# Tuning a nanobody against a DUF2188 domain-containing protein

A phenylalanine in an acidic loop marks the binding site on this target, a DUF2188 domain-containing protein from Gammaproteobacteria. The starting nanobody surrounds that ring, while its CDR3 runs along a target strand and reaches a helix.

Target: MRFICEIGSDEHLVEADTFEAAAEAAARAHADVRGEAGGSYTVKVSEANEADFPLVSGEDYQVRLGD

Starting binder: EVQLVESGGGLVQAGGSLRLFCAASGFTDRDYSMAWLRQAPGKRREWVADITSGGIADYADSVKDRFTISRDNAKNTVSLQMNSLKPEDTAIYFCARRQRIPIPGYPGVWKLGDYWGQGTQVTVSS

Here is the predicted structure of the unmutated complex.
């Protein structure tokens, strides 16, 4: 499945099996691009339509990235 | 250089209609989808409708029976026909292009980039 993951002002498209897996993958990529070693991230996750836009309001997931 | 220019906004009474246009230029890469978004004062940007390069359209529930997105690939334009307008449709409407940007080291994850126009104001009075 494809998901739209919003972290702050950034949006990501993620291929994953679950909403939770999508949130974790998005947070990891987001942190690495920003040079962040870890932390807590709030990720809003929605299913993506064929045009890569969210179909409905997303749900918030808390992701903690480790040391 | 990619440019998107919105037009067709204005003031209209409730129940009225407007047609918005988006002129796209400078596209040298694949264009997978185009969208209309809107932002009302004090609110977050809201997705309104999108259309794929093959002409498949999707709509937000709030506009589904009232708005129609269409695309003219020969003129490189996208339009939004807005019927039965309501005061809650008042917003700045933006034309946007969505692009997947790969992230090295993260297969299956893309950053989503957008090209945006400057917007066109739609005001619906009661």
């Amino acid at each position: 499945m494809r998901f739209i993951c919003e972290i702050g002002s950034d949006e990501h498209l993620v291929e994953a099996d679950t909403f939770e897996a999508a949130a974790e993958a998005a947070a990891r990529a987001h942190a690495d691009v920003r040079g962040e070693a870890g932390g807590s991230y709030t990720v809003k996750v929605s299913e993506a339509n064929e045009a890569d836009f969210p179909l409905v309001s997303g749900e918030d997931y808390q992701v903690r990235l480790g040391d | 250089e990619v440019q998107l220019v919105e037009s067709g906004g204005g003031l209209v009474q409730a129940g009225g209609s407007l047609r918005l246009f988006c002129a796209a230029s400078g596209f040298t890469d694949r264009d997978y989808s185009m969208a209309w978004l809107r932002q009302a004062p004090g609110k977050r940007r809201e997705w309104v409708a999108d259309i794929t390069s093959g002409g498949i359209a999707d709509y937000a529930d709030s506009v589904k029976d009232r708005f129609t997105i269409s695309r003219d690939n020969a003129k490189n334009t996208v339009s939004l026909q807005m019927n039965s307008l309501k005061p809650e449709d008042t917003a700045i409407y933006f034309c946007a292009r969505r692009q997947r940007i790969p992230i090295p080291g993260y297969p299956g994850v893309w950053k989503l980039g957008d090209y945006w126009g400057q917007g066109t104001q739609v005001t619906v009075s009661s």

All structures and binding effects here are computed, and none has been tested experimentally. Residues are numbered sequentially, not by an antibody scheme. Each round mutates the parent, the best binder so far, which is replaced only by a predicted improvement.

## Round 1: V109T/K111P

The V109T/K111P variant is predicted to bind about as well as the parent. In CDR3, threonine loosens valine's hold on target H12 and V14, while proline settles against H12, perhaps compensating.

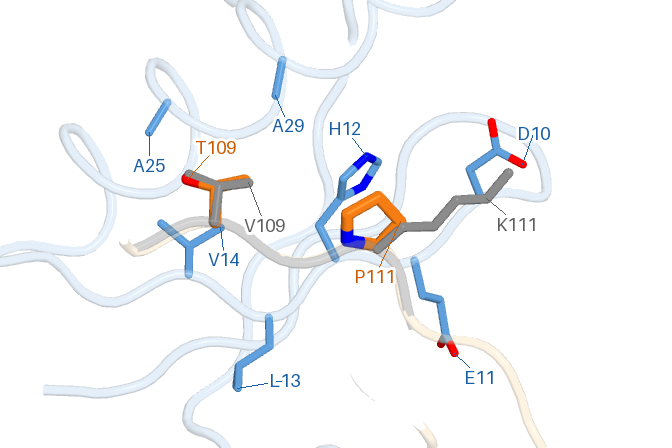
V109T/K111P near target H12 and V14, with old side chains gray, new ones orange and target residues blue. Dashes in these pictures mark polar contacts in a single prediction; the text follows the consensus of the predictions, so the two can differ.

## Round 2: W110L/L112Q

Within CDR3, W110L/L112Q decreases predicted affinity. The original residues form backbone hydrogen bonds with target L13 and E11 and cover that strand with their side chains. The variant cannot be placed reliably, so lost nonpolar contact is only a possible cause.

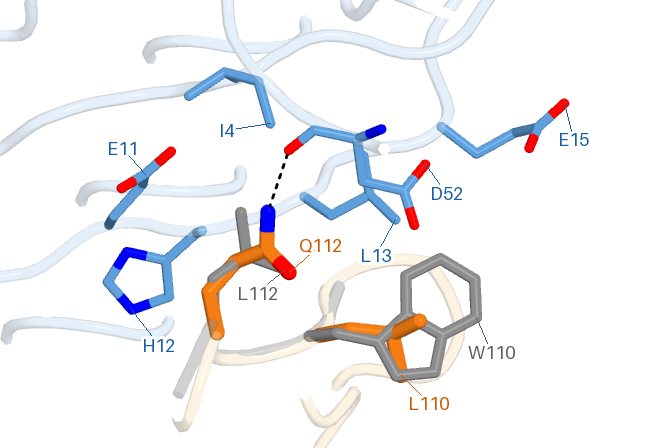
W110L/L112Q near target I4, E11, L13 and E15.

## Round 3: R98L/G108L

If R98L/G108L enters CDR3, binding is expected to weaken. R98 forms a salt bridge with target E11, hydrogen-bonds to the D52 backbone and lies against F53; leucine loses all of this. L108 keeps the backbone bond to target E15, but the binder shifts, loosening its grip on the loop.

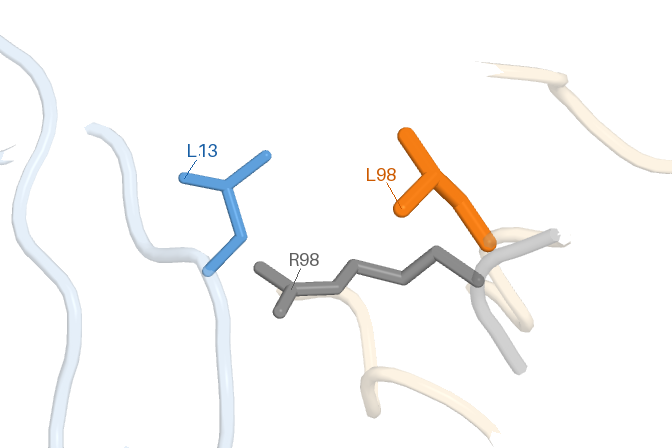
R98L near target L13, with the old binder laid onto the new pose.

## Round 4: R98T/L112D

In the model, R98T/L112D seems to bind far less strongly than the parent. No dependable pose emerges. Removing a positive charge and adding a negative one beside target E11 plausibly turns attraction into repulsion.

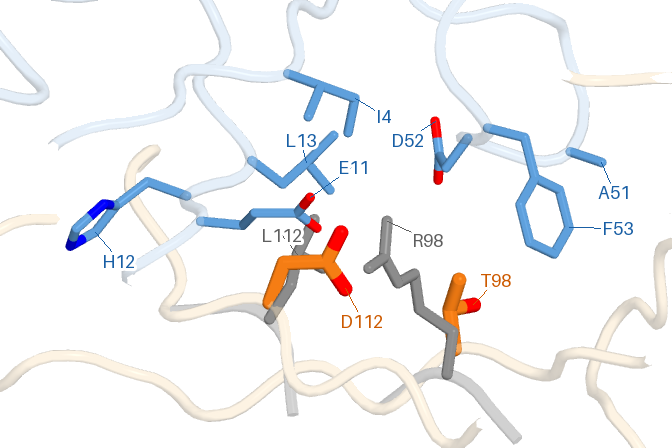
R98T/L112D near target E11, D52 and F53.

## Round 5: R100K/I103R

For predicted binding, R100K/I103R is neither a gain nor a loss. In CDR3, lysine preserves the salt bridge to target D52. R103 adds a bridge to target D10 and a hydrogen bond to H12, which isoleucine only grazed, yet no net benefit follows.

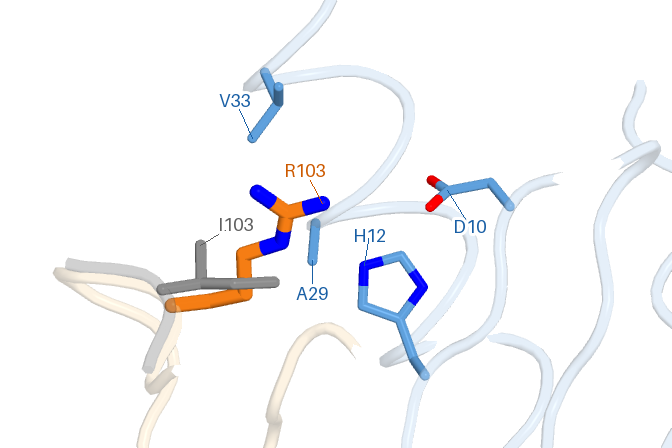
I103R near target D10, H12 and V33.

## Round 6: R98E/Y106R

R98E/Y106R is modeled as a worse binder than the parent. Its pose is uncertain, but glutamate would face acidic target E11 and D52. The other CDR3 mutation removes a tyrosine that rests on the target helix and hydrogen-bonds to D32.

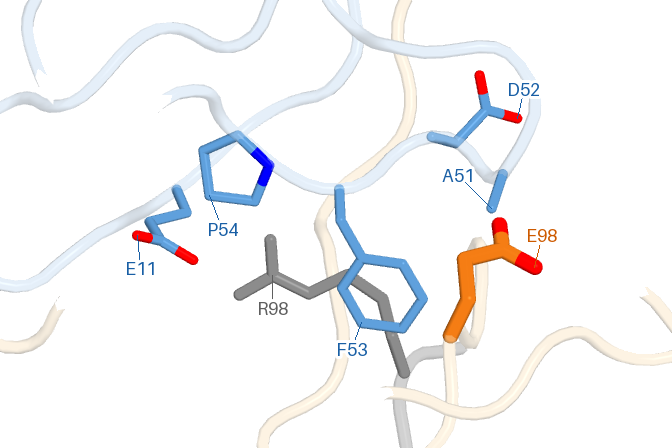
R98E near target E11, D52 and F53.

## Round 7: Y106R/W110A

Y106R/W110A leaves predicted affinity essentially unaltered. R106 forms a salt bridge with target D32, while A110 gives up tryptophan's packing but keeps the backbone bond to target L13. This tolerance points to R98E as the likelier problem in round 6.

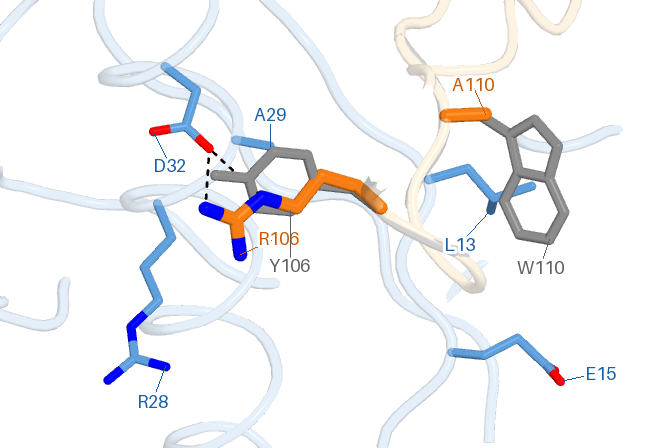
Y106R/W110A near target L13, E15 and D32.

## Round 8: R98L/W110M

With R98L/W110M introduced, binding is expected to weaken. L98 still touches target D52 and F53 but cannot make arginine's polar bonds. M110 keeps the same backbone bond as the tolerated alanine, so the cost probably lies at position 98.

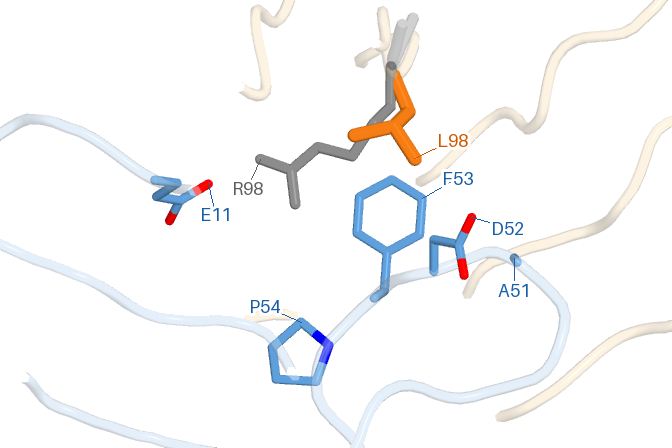
R98L near target E11, D52 and F53.

## Round 9: R30S/W110Y

R30S/W110Y seems, by prediction, to bind about as strongly as the parent. CDR1 position 30 has no stable contact either way. Y110 retains the packing and backbone bond with target L13, suggesting that tryptophan's reach to E15 is dispensable.

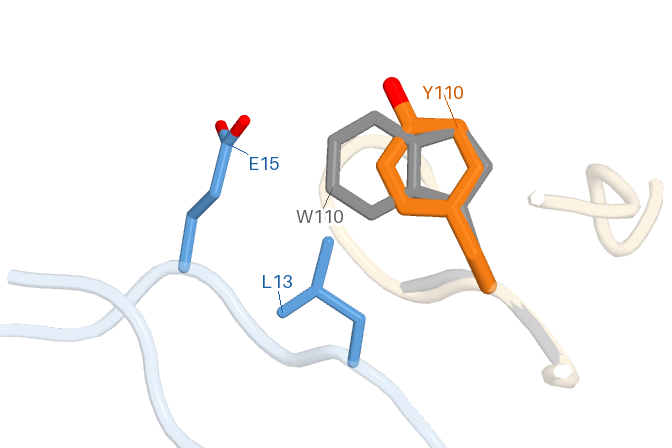
W110Y near target L13 and E15.

## Round 10: I56F/V109L

In computed binding, I56F/V109L is level with the parent. CDR2 position 56 still only brushes target E50. The longer L109 keeps target H12 and V14 and reaches helix residues A25 and A29, without evident reward.

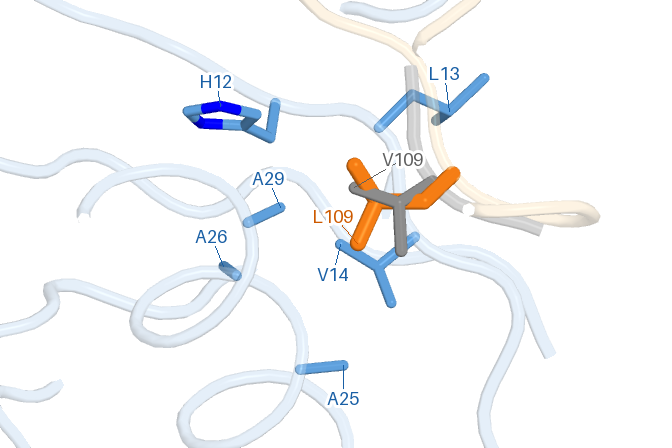
V109L near target H12, V14, A25 and A29.

## Round 11: D50W/Y106E

D50W/Y106E is predicted to be about as good a binder as the parent. In CDR2, tryptophan trades a hydrogen bond to target N49 for broader contact with the loop. E106 sits near the like charge of target D32, a penalty that appears small or offset.

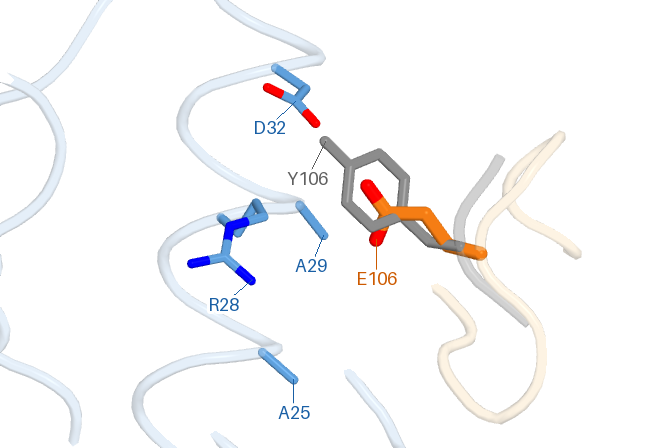
Y106E near target R28, A29 and D32.

## Round 12: D50G/Y106I

D50G/Y106I makes little difference to modeled affinity. The binder loses hydrogen bonds to target N49 and D32, though I106 still touches A29. Binder W47 and T52 gain contact with the target loop, possibly making up the difference.

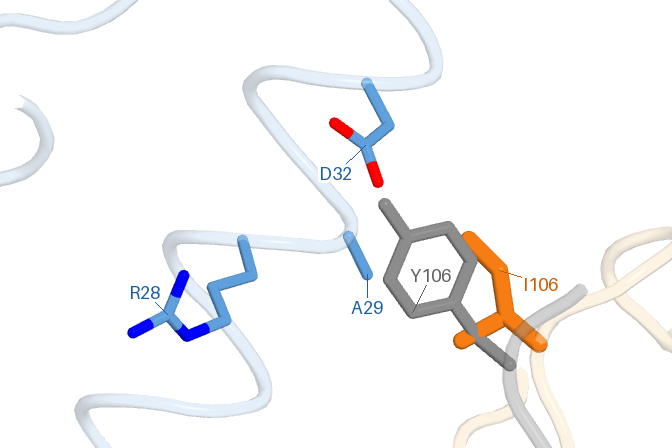
Y106I near target R28, A29 and D32.

## Round 13: S53R/V109T

If the binder takes S53R/V109T, predicted binding stays about the same. Neither residue at CDR2 position 53 engages the target steadily. T109 holds target H12 but lets go of V14, again suggesting a forgiving position.

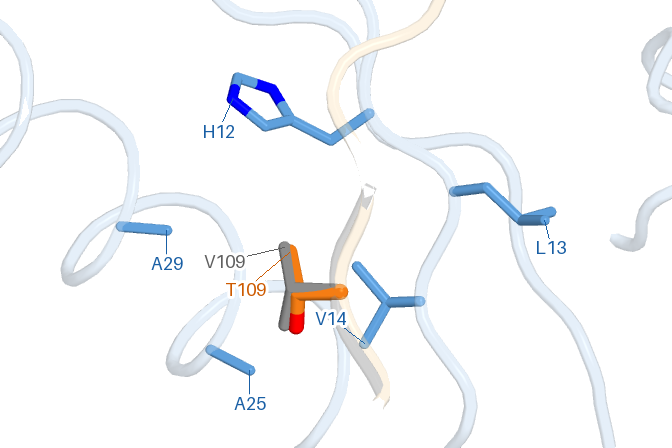
V109T near target H12 and V14.

## Round 14: R98Y/I103R

R98Y/I103R appears in the model to bind less strongly than the parent. Tyrosine lies against target F53 but loses the bonds to E11 and D52. R103 repeats its contacts from the neutral round 5, which implicates the loss of R98.

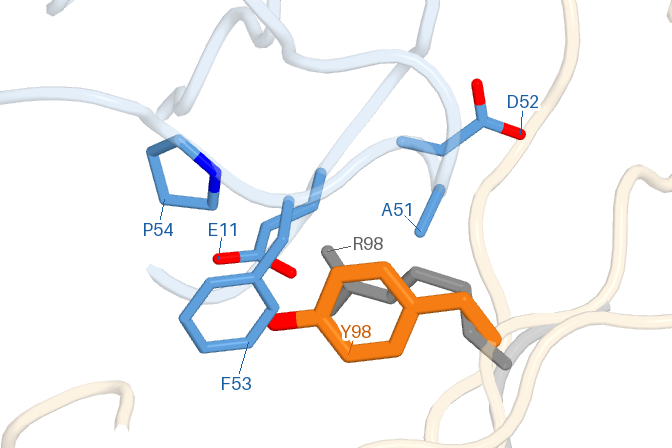
R98Y near target E11, D52 and F53.

## Round 15: I56M/R100K

In terms of predicted binding, I56M/R100K neither helps nor hurts. Methionine makes fuller contact with target E50. K100 stays against target L13 but this time lacks the D52 salt bridge, which may therefore be optional.

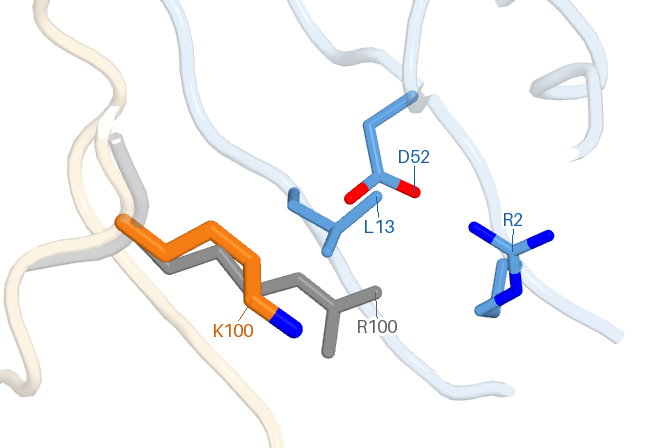
R100K near target R2, L13 and D52.

## Round 16: D29S/T52S

D29S/T52S is predicted to be a far better binder and becomes the parent. In CDR2, S52 nestles against target E50 and A51, where threonine had no lasting contact, and binder D58 gains a hydrogen bond to target N49. The smaller side chain may let the loop sit closer. CDR1 position 29 makes no steady contact, but losing its charge could ease repulsion from this acidic target. Neither mutation is tested alone.

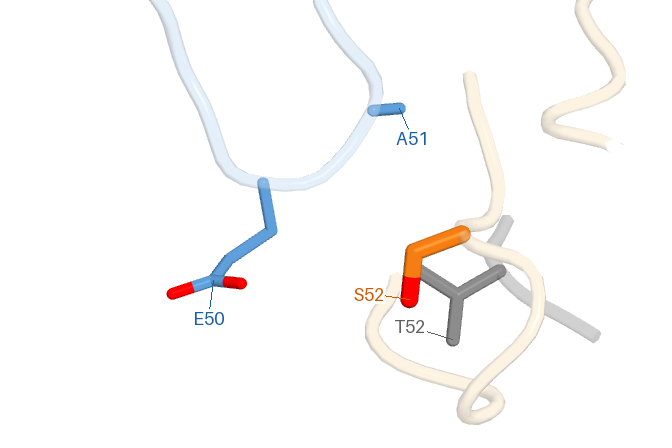
T52S near target E50 and A51.

## Round 17: D50V/R98M

Within the new parent, D50V/R98M sharply decreases predicted affinity. Valine loses aspartate's contacts with target N49, A51 and F53, while methionine leaves E11 and D52 for L13. The binder shifts, plausibly because both polar anchors on the loop are gone.

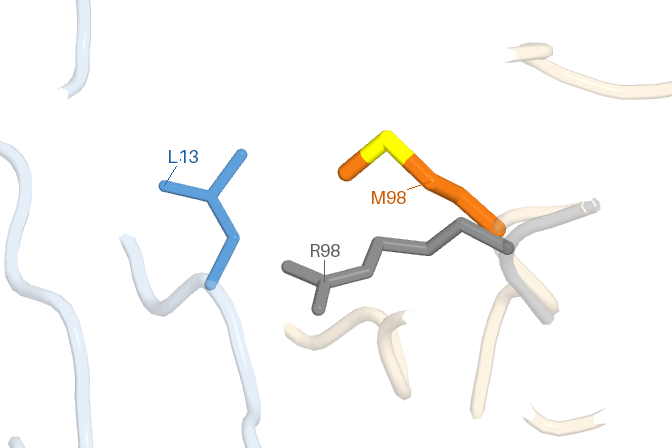
R98M near target L13, with the old binder laid onto the new pose.

## Round 18: K111R/G113S

If K111R/G113S is introduced into CDR3, binding is expected to improve, so both mutations carry forward. Like lysine, R111 only skims target E11 and H12, and position 113 has no stable contact before or after. The contacts do not explain this gain.

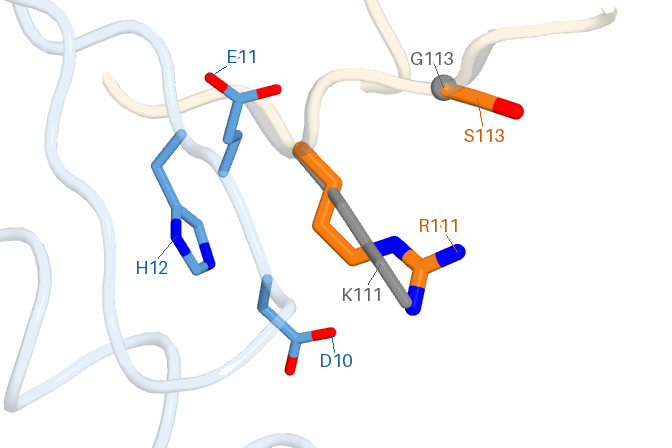
K111R/G113S near target D10, E11 and H12.

## Round 19: R111K/L112R

For predicted binding, R111K/L112R is a large step backward. Position 111 reverts to a lysine with only glancing contacts. R112 gains bonds to target E11 and the D52 backbone but loses leucine's fit against H12 and L13, and CDR1 and CDR2 lose contacts with the target loop. The new arginine may compete with R98 for the same partners, though the reversion could also contribute.

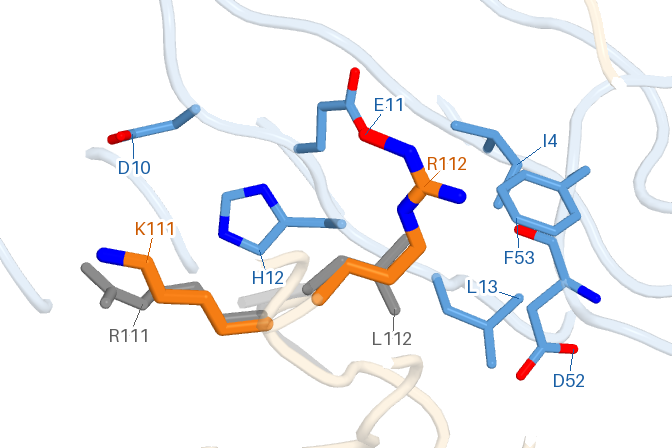
R111K/L112R near target E11, H12, L13 and D52.

## The resulting design: D29S/T52S/K111R/G113S

The best design is the round 18 variant, carrying D29S/T52S/K111R/G113S. It is predicted to bind far better than the start, with a confidently modeled interface.

Final binder: EVQLVESGGGLVQAGGSLRLFCAASGFTSRDYSMAWLRQAPGKRREWVADISSGGIADYADSVKDRFTISRDNAKNTVSLQMNSLKPEDTAIYFCARRQRIPIPGYPGVWRLSDYWGQGTQVTVSS

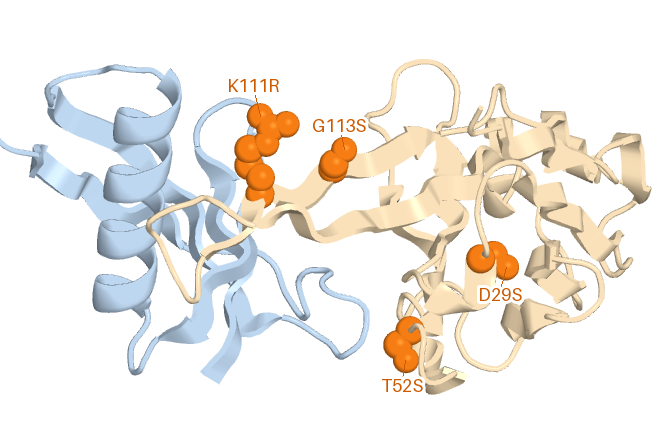
The final complex, with the target pale blue, the binder pale orange and side chains that differ from the start as orange spheres.

## What this target wants

The predictions favor arginine at binder position 98, linking target E11 to the loop at D52 and F53, and a nonpolar leucine at 112 against the target strand. Every variant replacing either fares worse, although each carries a second mutation. Binder A35 and W47 flank target F53, while positions 108, 110 and 112 pair with the strand through their backbones.

The models also favor small serines at 29 and 52 together, with CDR2 close to target N49 through A51, and R111 paired with S113. Positions 106, 109 and 110 accept varied side chains, and extra contacts from 103 or 109 bring no evident gain. The changes to avoid are acidic residues facing target E11, hydrophobic substitutes for R98, and polar or charged substitutes for L112, even one that adds a salt bridge.